The target is a DUF1795 domain-containing protein from Nonomuraea phyllanthi.

Target sequence: MEKPDFGYAVHVPQGWDESLPDMKISPWETARFGDPADRRHNFTVYRAPTPPIWTASETAERVQARLKATGFGEFQITSAEIDGRAGTRLDGVKRDAGRTWAIRQYFVVAHDVCFTLGFGSFMPEEDDWLFTAMAERFEILALA

Starting nanobody, numbered sequentially along the chain: EVQLVESGGGLVQAGGSLRLSCVASGIDISYFPLAWYRQPPGNERDWVATIAGEETYYADSVKGRFTVSRDNAKNTLYLQMNSLEPEDTATYYCWDAQLKIWGQGTLVTVSS

Predicted complex (target, then binder):
């Protein structure tokens, strides 16, 4: 699935659908994908201008600090490769009433923007292979 | 403790101007998406304006009259409201779009 107006392409599982957020309310959120038959997980692609001094790693650290303020914890920041480019992976969880919401976010800077691949799951161990495969197949399109 | 606190509301005559502030504490708002919403008496909360990075977005009803801006050093979001109309009467709320958190609101009343 290509998003040429945003400069990327994604591969989502068969049967997943796309919801288009209102970019006036959520201006960096370009697409949200999920399985209508199984609400345990989702995938969101963000596209945001990167301030001149923010690397993918610095962006991940700033996002982590804001998530920590809202109750996420157990963070890990590791190196990642997205479409042949150096990037950063942020993992964290929010635990509430016996449920765990796990996030995995990949940050990559290209063409003066930061792409963020945002994965969420209530069953992160079962979804690890899927999120890894989807991140590996993310493509940054060449400027026309 | 994360808080968004609005101020600057009050009573103003039609055609007047007012500047609202939203001070954030417990989080850094620099560059991240923040928005202004308003709730007219007896009505639903309506989107007014968004700032994200250096980009700004406005509802059609306020374009050309309202300006959203941000002072990162003061961790503060602003809404400059000019050419106010009675229809602008509402409680104005600050909203962090990424974290989905609201401020407490500040009342603006525009009299004819």
């Amino acid at each position: 699935m290509e998003k040429p107006d945003f400069g990327y392409a994604v591969h989502v599982p068969q049967g997943w659908d796309e919801s288009l957020p209102d970019m006036k309310i959520s201006p960096w959120e370009t697409a949200r994908f999920g399985d209508p038959a199984d609400r345990r997980h989702n995938f969101t692609v963000y596209r945001a201008p990167t301030p001149p001094i923010w690397t993918a790693s610095e962006t991940a650290e700033r996002v982590q600090a804001r998530l920590k303020a809202t109750g996420f914890g157990e963070f890990q920041i590791t190196s990642a490769e997205i479409d042949g480019r150096a990037g950063t992976r942020l993992d964290g969880v929010k635990r509430d009433a016996g449920r765990t919401w796990a996030i995995r976010q990949y940050f990559v800077v290209a063409h003066d923007v930061c792409f963020t691949l945002g994965f969420g799951s209530f069953m992160p161990e079962e979804d690890d292979w899927l999120f890894t495969a989807m991140a590996e197949r993310f493509e940054i399109l060449a400027l026309a | 403790e994360v808080q968004l606190v609005e101020s600057g509301g009050g009573l103003v005559q039609a055609g007047g101007s007012l500047r609202l502030s939203c001070v954030a504490s417990g989080i850094d708002i620099s560059y991240f998406p923040l928005a202004w919403y308003r709730q007219p008496p007896g009505n639903e909360r309506d989107w007014v304006a968004t700032i994200a990075g250096e980009e700004t977005y406005y509802a059609d009803s306020v374009k050309g009259r309202f300006t959203v801006s941000r002072d990162n050093a003061k961790n503060t979001l602003y809404l400059q409201m000019n050419s106010l109309e009675p229809e602008d009467t509402a409680t104005y709320y600050c909203w962090d779009a990424q974290l989905k958190i609201w401020g407490q609101g500040t009342l603006v009343t525009v009299s004819s």

All structures and changes in binding described here are predictions, not measurements.

## Design 1

The binder's S30 grazes target W54, and its T50 hydrogen-bonds to the backbone of target K24. Could S30->G/T50->V cost the binder some of its grip?

Result: Yes, the predicted grip loosens greatly, and the starting design remains the parent. No reliable pose emerges. Valine lacks threonine's hydroxyl, so a lost hydrogen bond is a plausible cause, though the glycine may contribute.

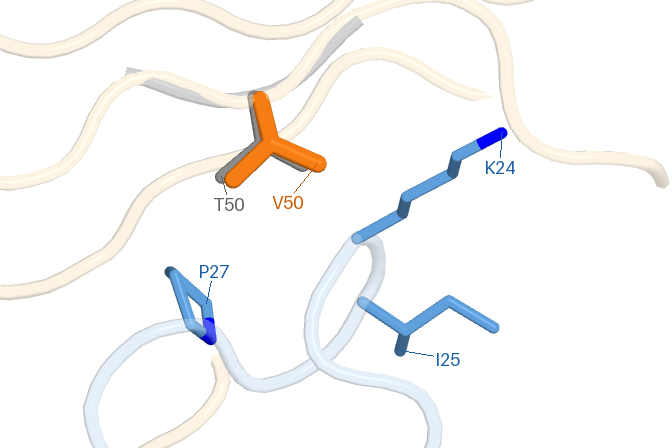
T50->V overlaid on the parent's pose, with the old side chain gray, the new one orange, and target K24, I25 and P27 blue. The close-ups each come from a single predicted structure, whose polar contacts are dashed; the text follows the consensus of the predictions, so the two can differ.

## Design 2

In the binder's CDR1 loop, F32 rests against target W54, R62, V63 and R66. Would F32->R be a gain or a loss for binding?

Result: A large predicted loss, so the parent stays. The binder cannot be placed with confidence. A positive charge is probably unwelcome beside the target's arginines and nonpolar V63.

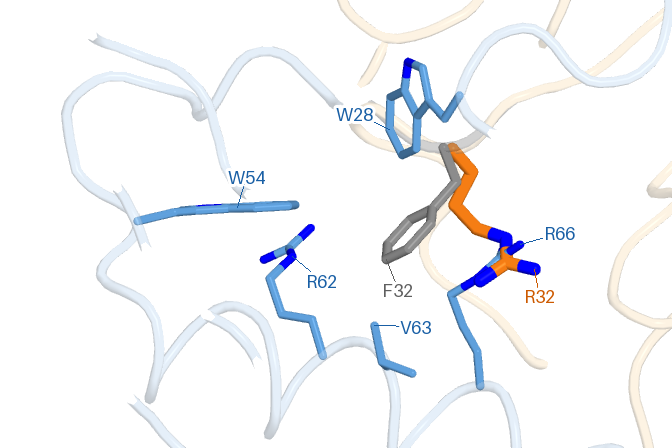
F32->R on the parent's pose, with target W54, R62, V63 and R66.

## Design 3

Y31, also in CDR1, lies against target P51 and W54. Is binding better after Y31->W, or not?

Result: Better, yes, as modelled, and this becomes the parent. W31 keeps those partners, adds target W28, A48 and T59, and hydrogen-bonds to the backbone of target P49, although binder F32 loses touch with target W54. The larger indole ring likely covers more of this surface while offering an NH to the backbone.

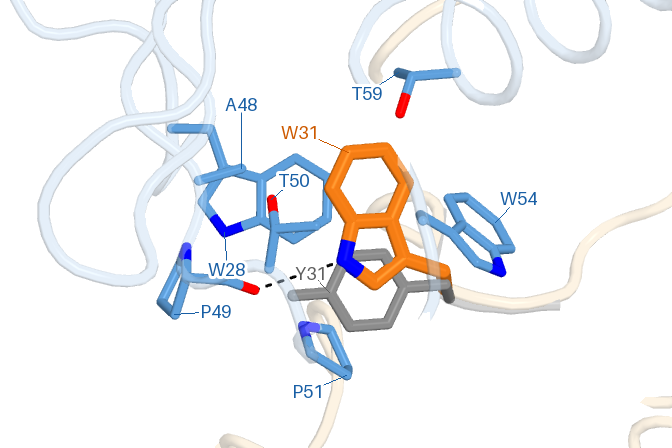
Y31->W among target W28, A48, P49, P51, W54 and T59.

## Design 4

The binder's I27 leans on target R66, while its F32 meets target R62, V63 and R66. Might I27->E/F32->W make this a weaker binder?

Result: Yes, a much weaker one by prediction, and neither swap is kept. E27 adds a salt bridge to target R66, W32 retains phenylalanine's partners, and binder W31 loses target T59. These contacts hardly explain the drop; tryptophan may be too bulky here, or the glutamate costly to bury.

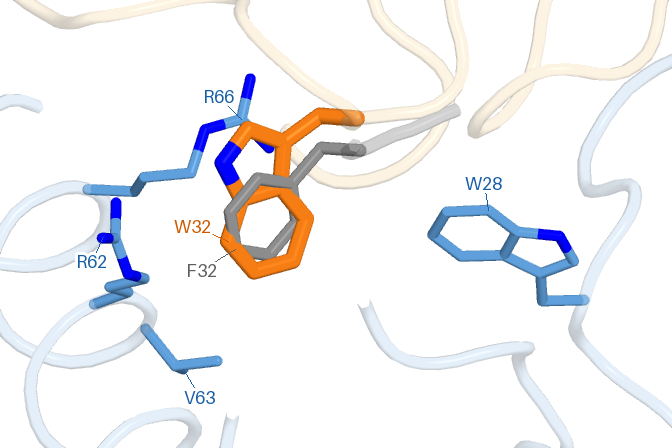
F32->W beside target W28, R62, V63 and R66.

## Design 5

In the binder's CDR3, Q98 hydrogen-bonds to target R66. Could Q98->M loosen the binder's hold?

Result: Yes, the computed hold loosens, so Q98 stays. Methionine only brushes R66. Its sulfur is probably a poor substitute for the amide oxygen, which readily accepts a hydrogen bond from arginine.

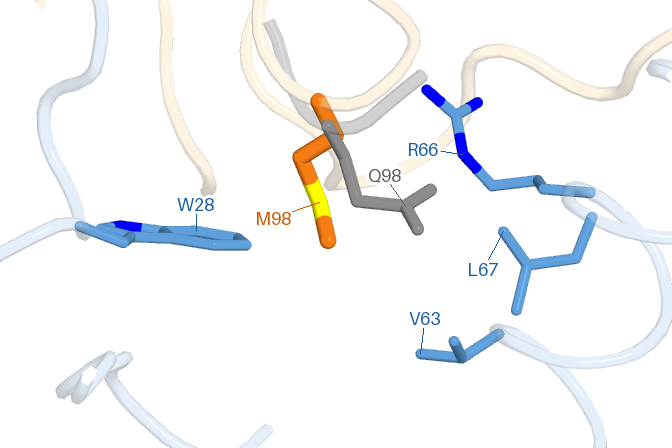
Q98->M near target W28, V63, R66 and L67.

## Design 6

E55 in CDR2 scarcely reaches target P49, while L99 in CDR3 sits against target R66, L67 and T70. Would E55->W/L99->G be a gain or a loss?

Result: A large loss in modelled binding, and the parent stands. There is no dependable pose. Removing leucine's side chain likely uncovers part of the target helix, but the tryptophan could share the blame.

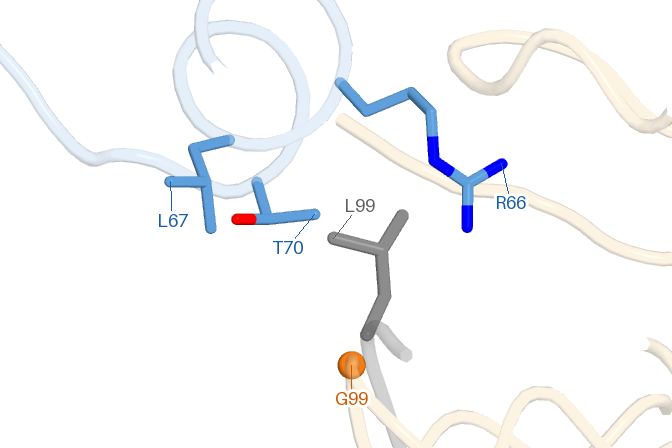
L99->G on the parent's pose, with target R66, L67 and T70.

## Design 7

G53 in CDR2 lightly touches target W28, and A97 in CDR3 just reaches target I25. Is binding better after G53->Y/A97->V, or not?

Result: Better, yes, by prediction, and both swaps pass into the new parent. Y53 lies along target P49, T50 and P51, and V97 meets target S26. Binder W31 gains target T50 and binder Y57 gains target K24, while binder P33 loses target P27. The larger side chains seem to fill spare room against the target's loops, though their contributions cannot be separated.

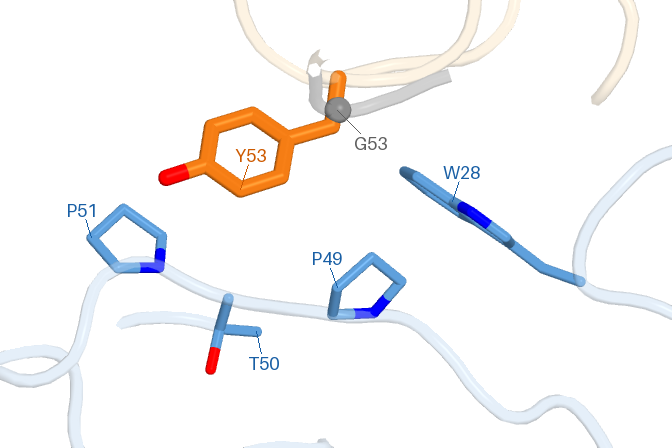
G53->Y beside target W28, P49, T50 and P51.

## Design 8

In CDR1, G26 skims target A69, and F32 covers target R62, V63 and R66. Can you tell whether G26->A/F32->H makes the binder weaker?

Result: Yes, far weaker as computed, so both swaps are dropped. The pose is uncertain. Polar histidine may suit this patch less well than phenylalanine, and alanine may restrict a bend that glycine allows.

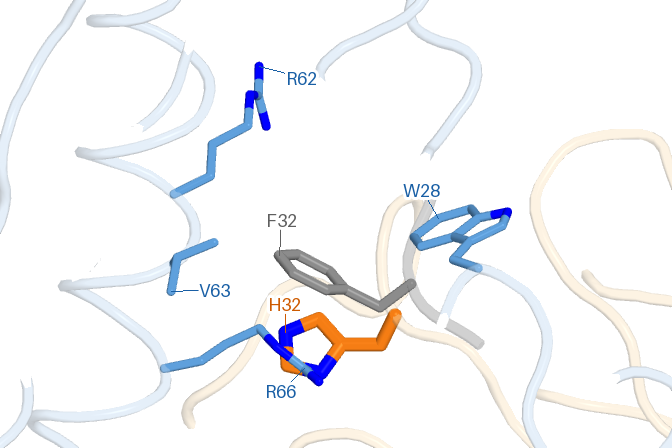
F32->H on the parent's pose, with target R62, V63 and R66.

## Design 9

L34 in CDR1 has no lasting contact with the target, while binder V97 touches target S26. Could L34->H/V97->A cost the binder some grip?

Result: Yes, the predicted grip loosens sharply, and the parent is retained. No trustworthy pose is found. Alanine gives up valine's bulk, and a polar histidine at 34, a position that usually faces a nanobody's core, may unsettle CDR1.

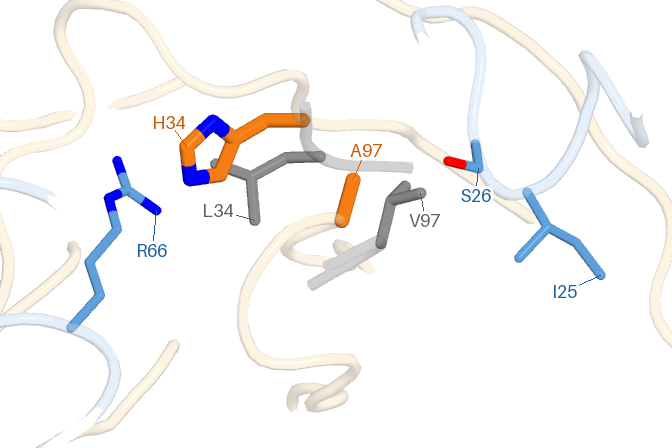
L34->H/V97->A with target I25, S26 and R66.

## Design 10

The binder's L99 rests on target R66 and T70. Would L99->Y be a gain or a loss for binding?

Result: A large computed loss, so leucine stays. With no settled pose the cause is unclear, but the long, rigid tyrosine probably fits poorly where leucine meets the helix.

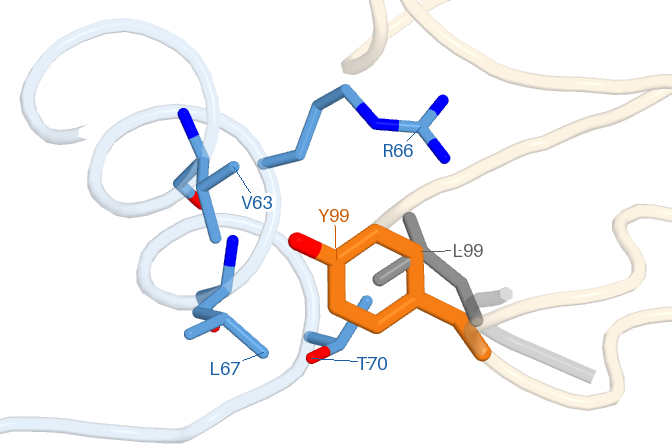
L99->Y on the parent's pose, with target V63, R66, L67 and T70.

## Design 11

D28 in CDR1 forms a salt bridge with target R62 and a backbone hydrogen bond to target R66. Binder Y53 covers target P49, T50 and P51. Is binding better after D28->G/Y53->L, or not?

Result: No, it is predicted to be far worse, and the parent stays. G28 keeps only the backbone bond, and L53 reaches only target P49, though binder P33 regains target P27. Losing the flat aromatic ring may matter, as may a floppier CDR1; the missing salt bridge need not be the cause.

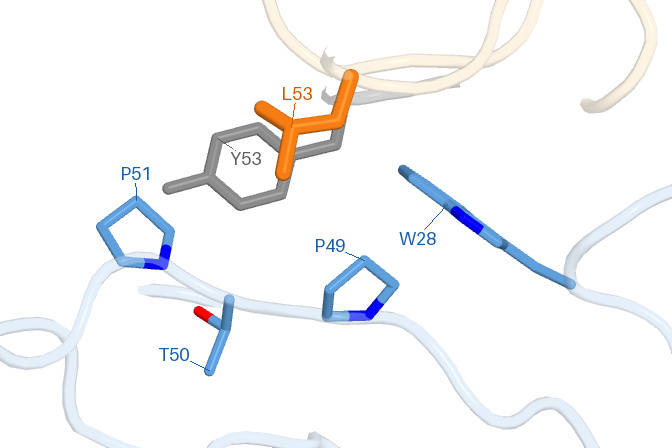
Y53->L beside target W28, P49, T50 and P51.

## Design 12

Y57 in CDR2 lies against target K24 and P27. Would you expect Y57->F to make a weaker binder?

Result: Not weaker, just about equivalent as modelled, and the parent keeps Y57. F57 has the same partners, and binder T50 gains a hydrogen bond to the backbone of target I25. Tyrosine's hydroxyl appears dispensable here.

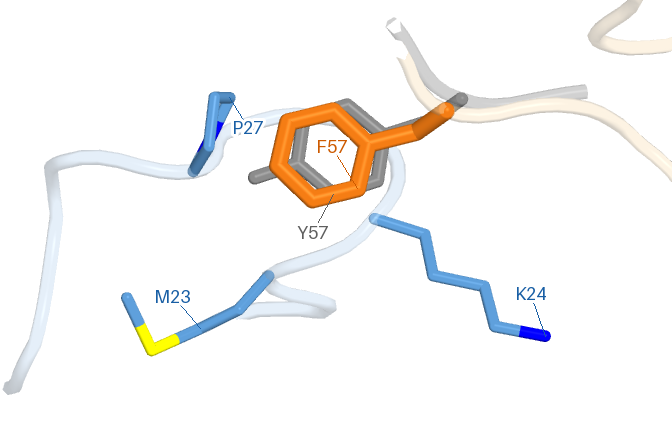
Y57->F near target M23, K24 and P27.

## Design 13

The binder's G26 makes glancing contact with target A69, and its F32 sits on target R62, V63 and R66. Could G26->F/F32->E weaken the grip?

Result: Yes, the modelled grip is much looser, and neither swap survives. No clear pose results. Although glutamate complements the nearby arginines in charge, it probably cannot replace the ring's nonpolar surface. A bulky residue at 26 may also distort the loop.

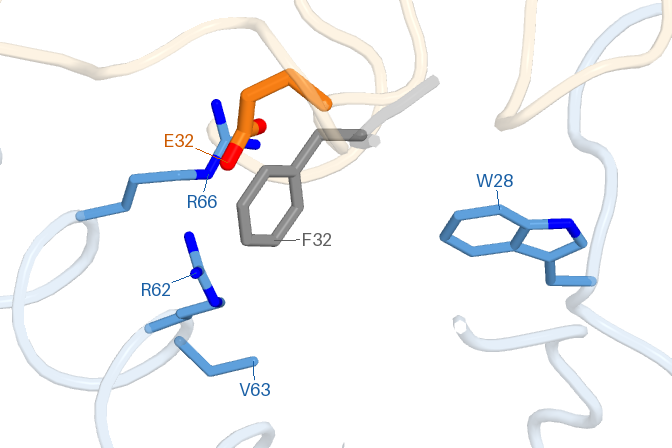
F32->E on the parent's pose, with target R62, V63 and R66.

## Design 14

In CDR2, T50 hydrogen-bonds to the backbone of target K24 and touches target P27, while binder E54 has no stable target partner. Would T50->S/E54->R be a gain or a loss?

Result: A predicted gain, making this the parent. S50 keeps threonine's contacts, and R54 also lacks a steady partner. Binder F32 regains target W54, and binder P33 and V97 meet target P27. Meanwhile binder I27 loses target R66, and binder W31 loses target W28 and A48. The smaller serine may let the target loop settle closer, or the charge reversal may act at a distance; neither swap is tested alone.

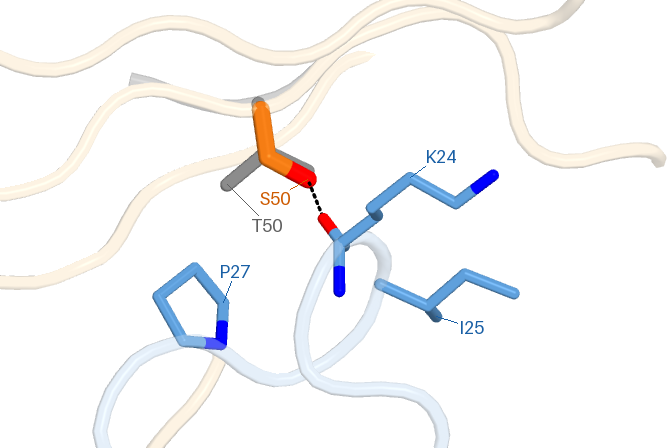
T50->S beside target K24, I25 and P27.

## Design 15

The binder's F32 now contacts target W54, R62, V63 and R66. Is binding better after F32->A, or not?

Result: No, computed binding is worse, so F32 stays. A32 merely grazes target R66, and the binder shifts. Its W31, Y37 and W47 pick up target P51, M23 and P27, respectively, but its P33 and A52 lose P27, and its S50 loses the bond to target K24. The phenyl ring seems to anchor the binder's orientation.

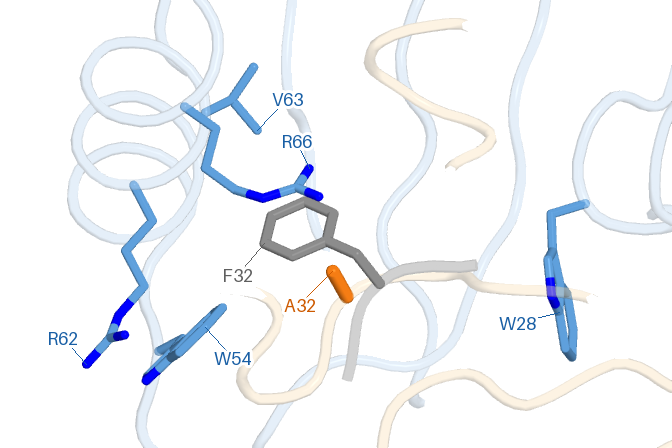
F32->A among target W28, W54, R62, V63 and R66.

## Design 16

Binder Y53 touches target P49 and I53, and binder L99 touches target R66 and T70. Might Y53->R/L99->I leave the binder weaker?

Result: Yes, much weaker by prediction, and the parent is unchanged. R53 keeps tyrosine's partners, adds target T50 and hydrogen-bonds to the backbone of target P49. I99 keeps leucine's partners, and binder I27 regains target R66. The contacts do not account for the loss; perhaps flexible arginine or differently branched isoleucine fits less comfortably.

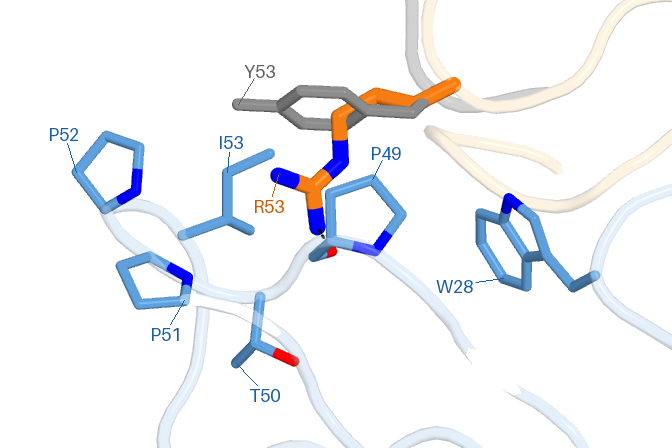
Y53->R near target P49, T50, P51 and I53.

## Design 17

The binder's D28 pairs with target R62, and its backbone hydrogen-bonds to target R66. Could D28->E cost the binder some of its grip?

Result: No, the predicted grip stays about as before, and the parent keeps D28. E28 preserves the backbone bond but loses the salt bridge, suggesting that this charge pair adds little.

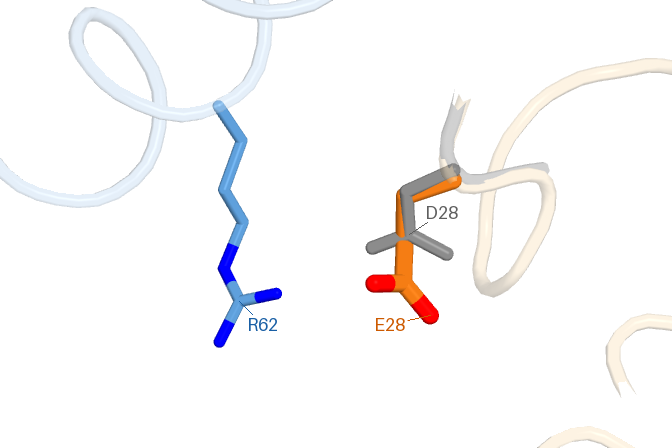
D28->E beside target R62.

## What the predictions favor

Design 14 is the best overall. It carries Y31->W/T50->S/G53->Y/E54->R/A97->V, has a confidently modelled interface, and is predicted to bind far better than the starting nanobody.

Final sequence: EVQLVESGGGLVQAGGSLRLSCVASGIDISWFPLAWYRQPPGNERDWVASIAYRETYYADSVKGRFTVSRDNAKNTLYLQMNSLEPEDTATYYCWDVQLKIWGQGTLVTVSS

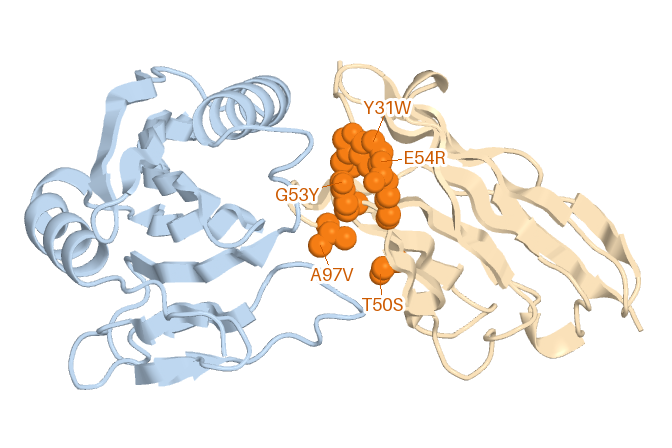
The final complex, with the target pale blue, the binder pale orange and the side chains that differ from the start as orange spheres.

Against the target helix bearing R62, V63, R66 and T70, the predictions favor phenylalanine at binder position 32 and leucine at 99. Target R66 also takes polar partners: a salt bridge from binder D96 and a hydrogen bond with the backbone at binder position 28, where aspartate and glutamate serve about equally. Glutamine is preferred to methionine at 98, although its hydrogen bond is not among the final contacts.

Against the target loop from P49 to W54, they favor large aromatics: tryptophan at binder position 31 and, less certainly, tyrosine at 53. The target loop from K24 to W28 suits compact binder residues at P33, A52 and V97, a small hydroxyl-bearing residue at 50, and rings at 47 and 57. The gains with Y53/V97 and S50/R54 belong to those pairs, not to any single swap.

Above all, the predictions advise against replacing binder F32 or L99. Every design that does so fares worse, though only arginine or alanine at 32 and tyrosine at 99 are tested alone. They also suggest caution about removing the hydroxyl at 50, the ring at 53 or the glycine at 26, or making 34 polar. On this target, a well-fitting side chain appears to matter more than an extra charge pair.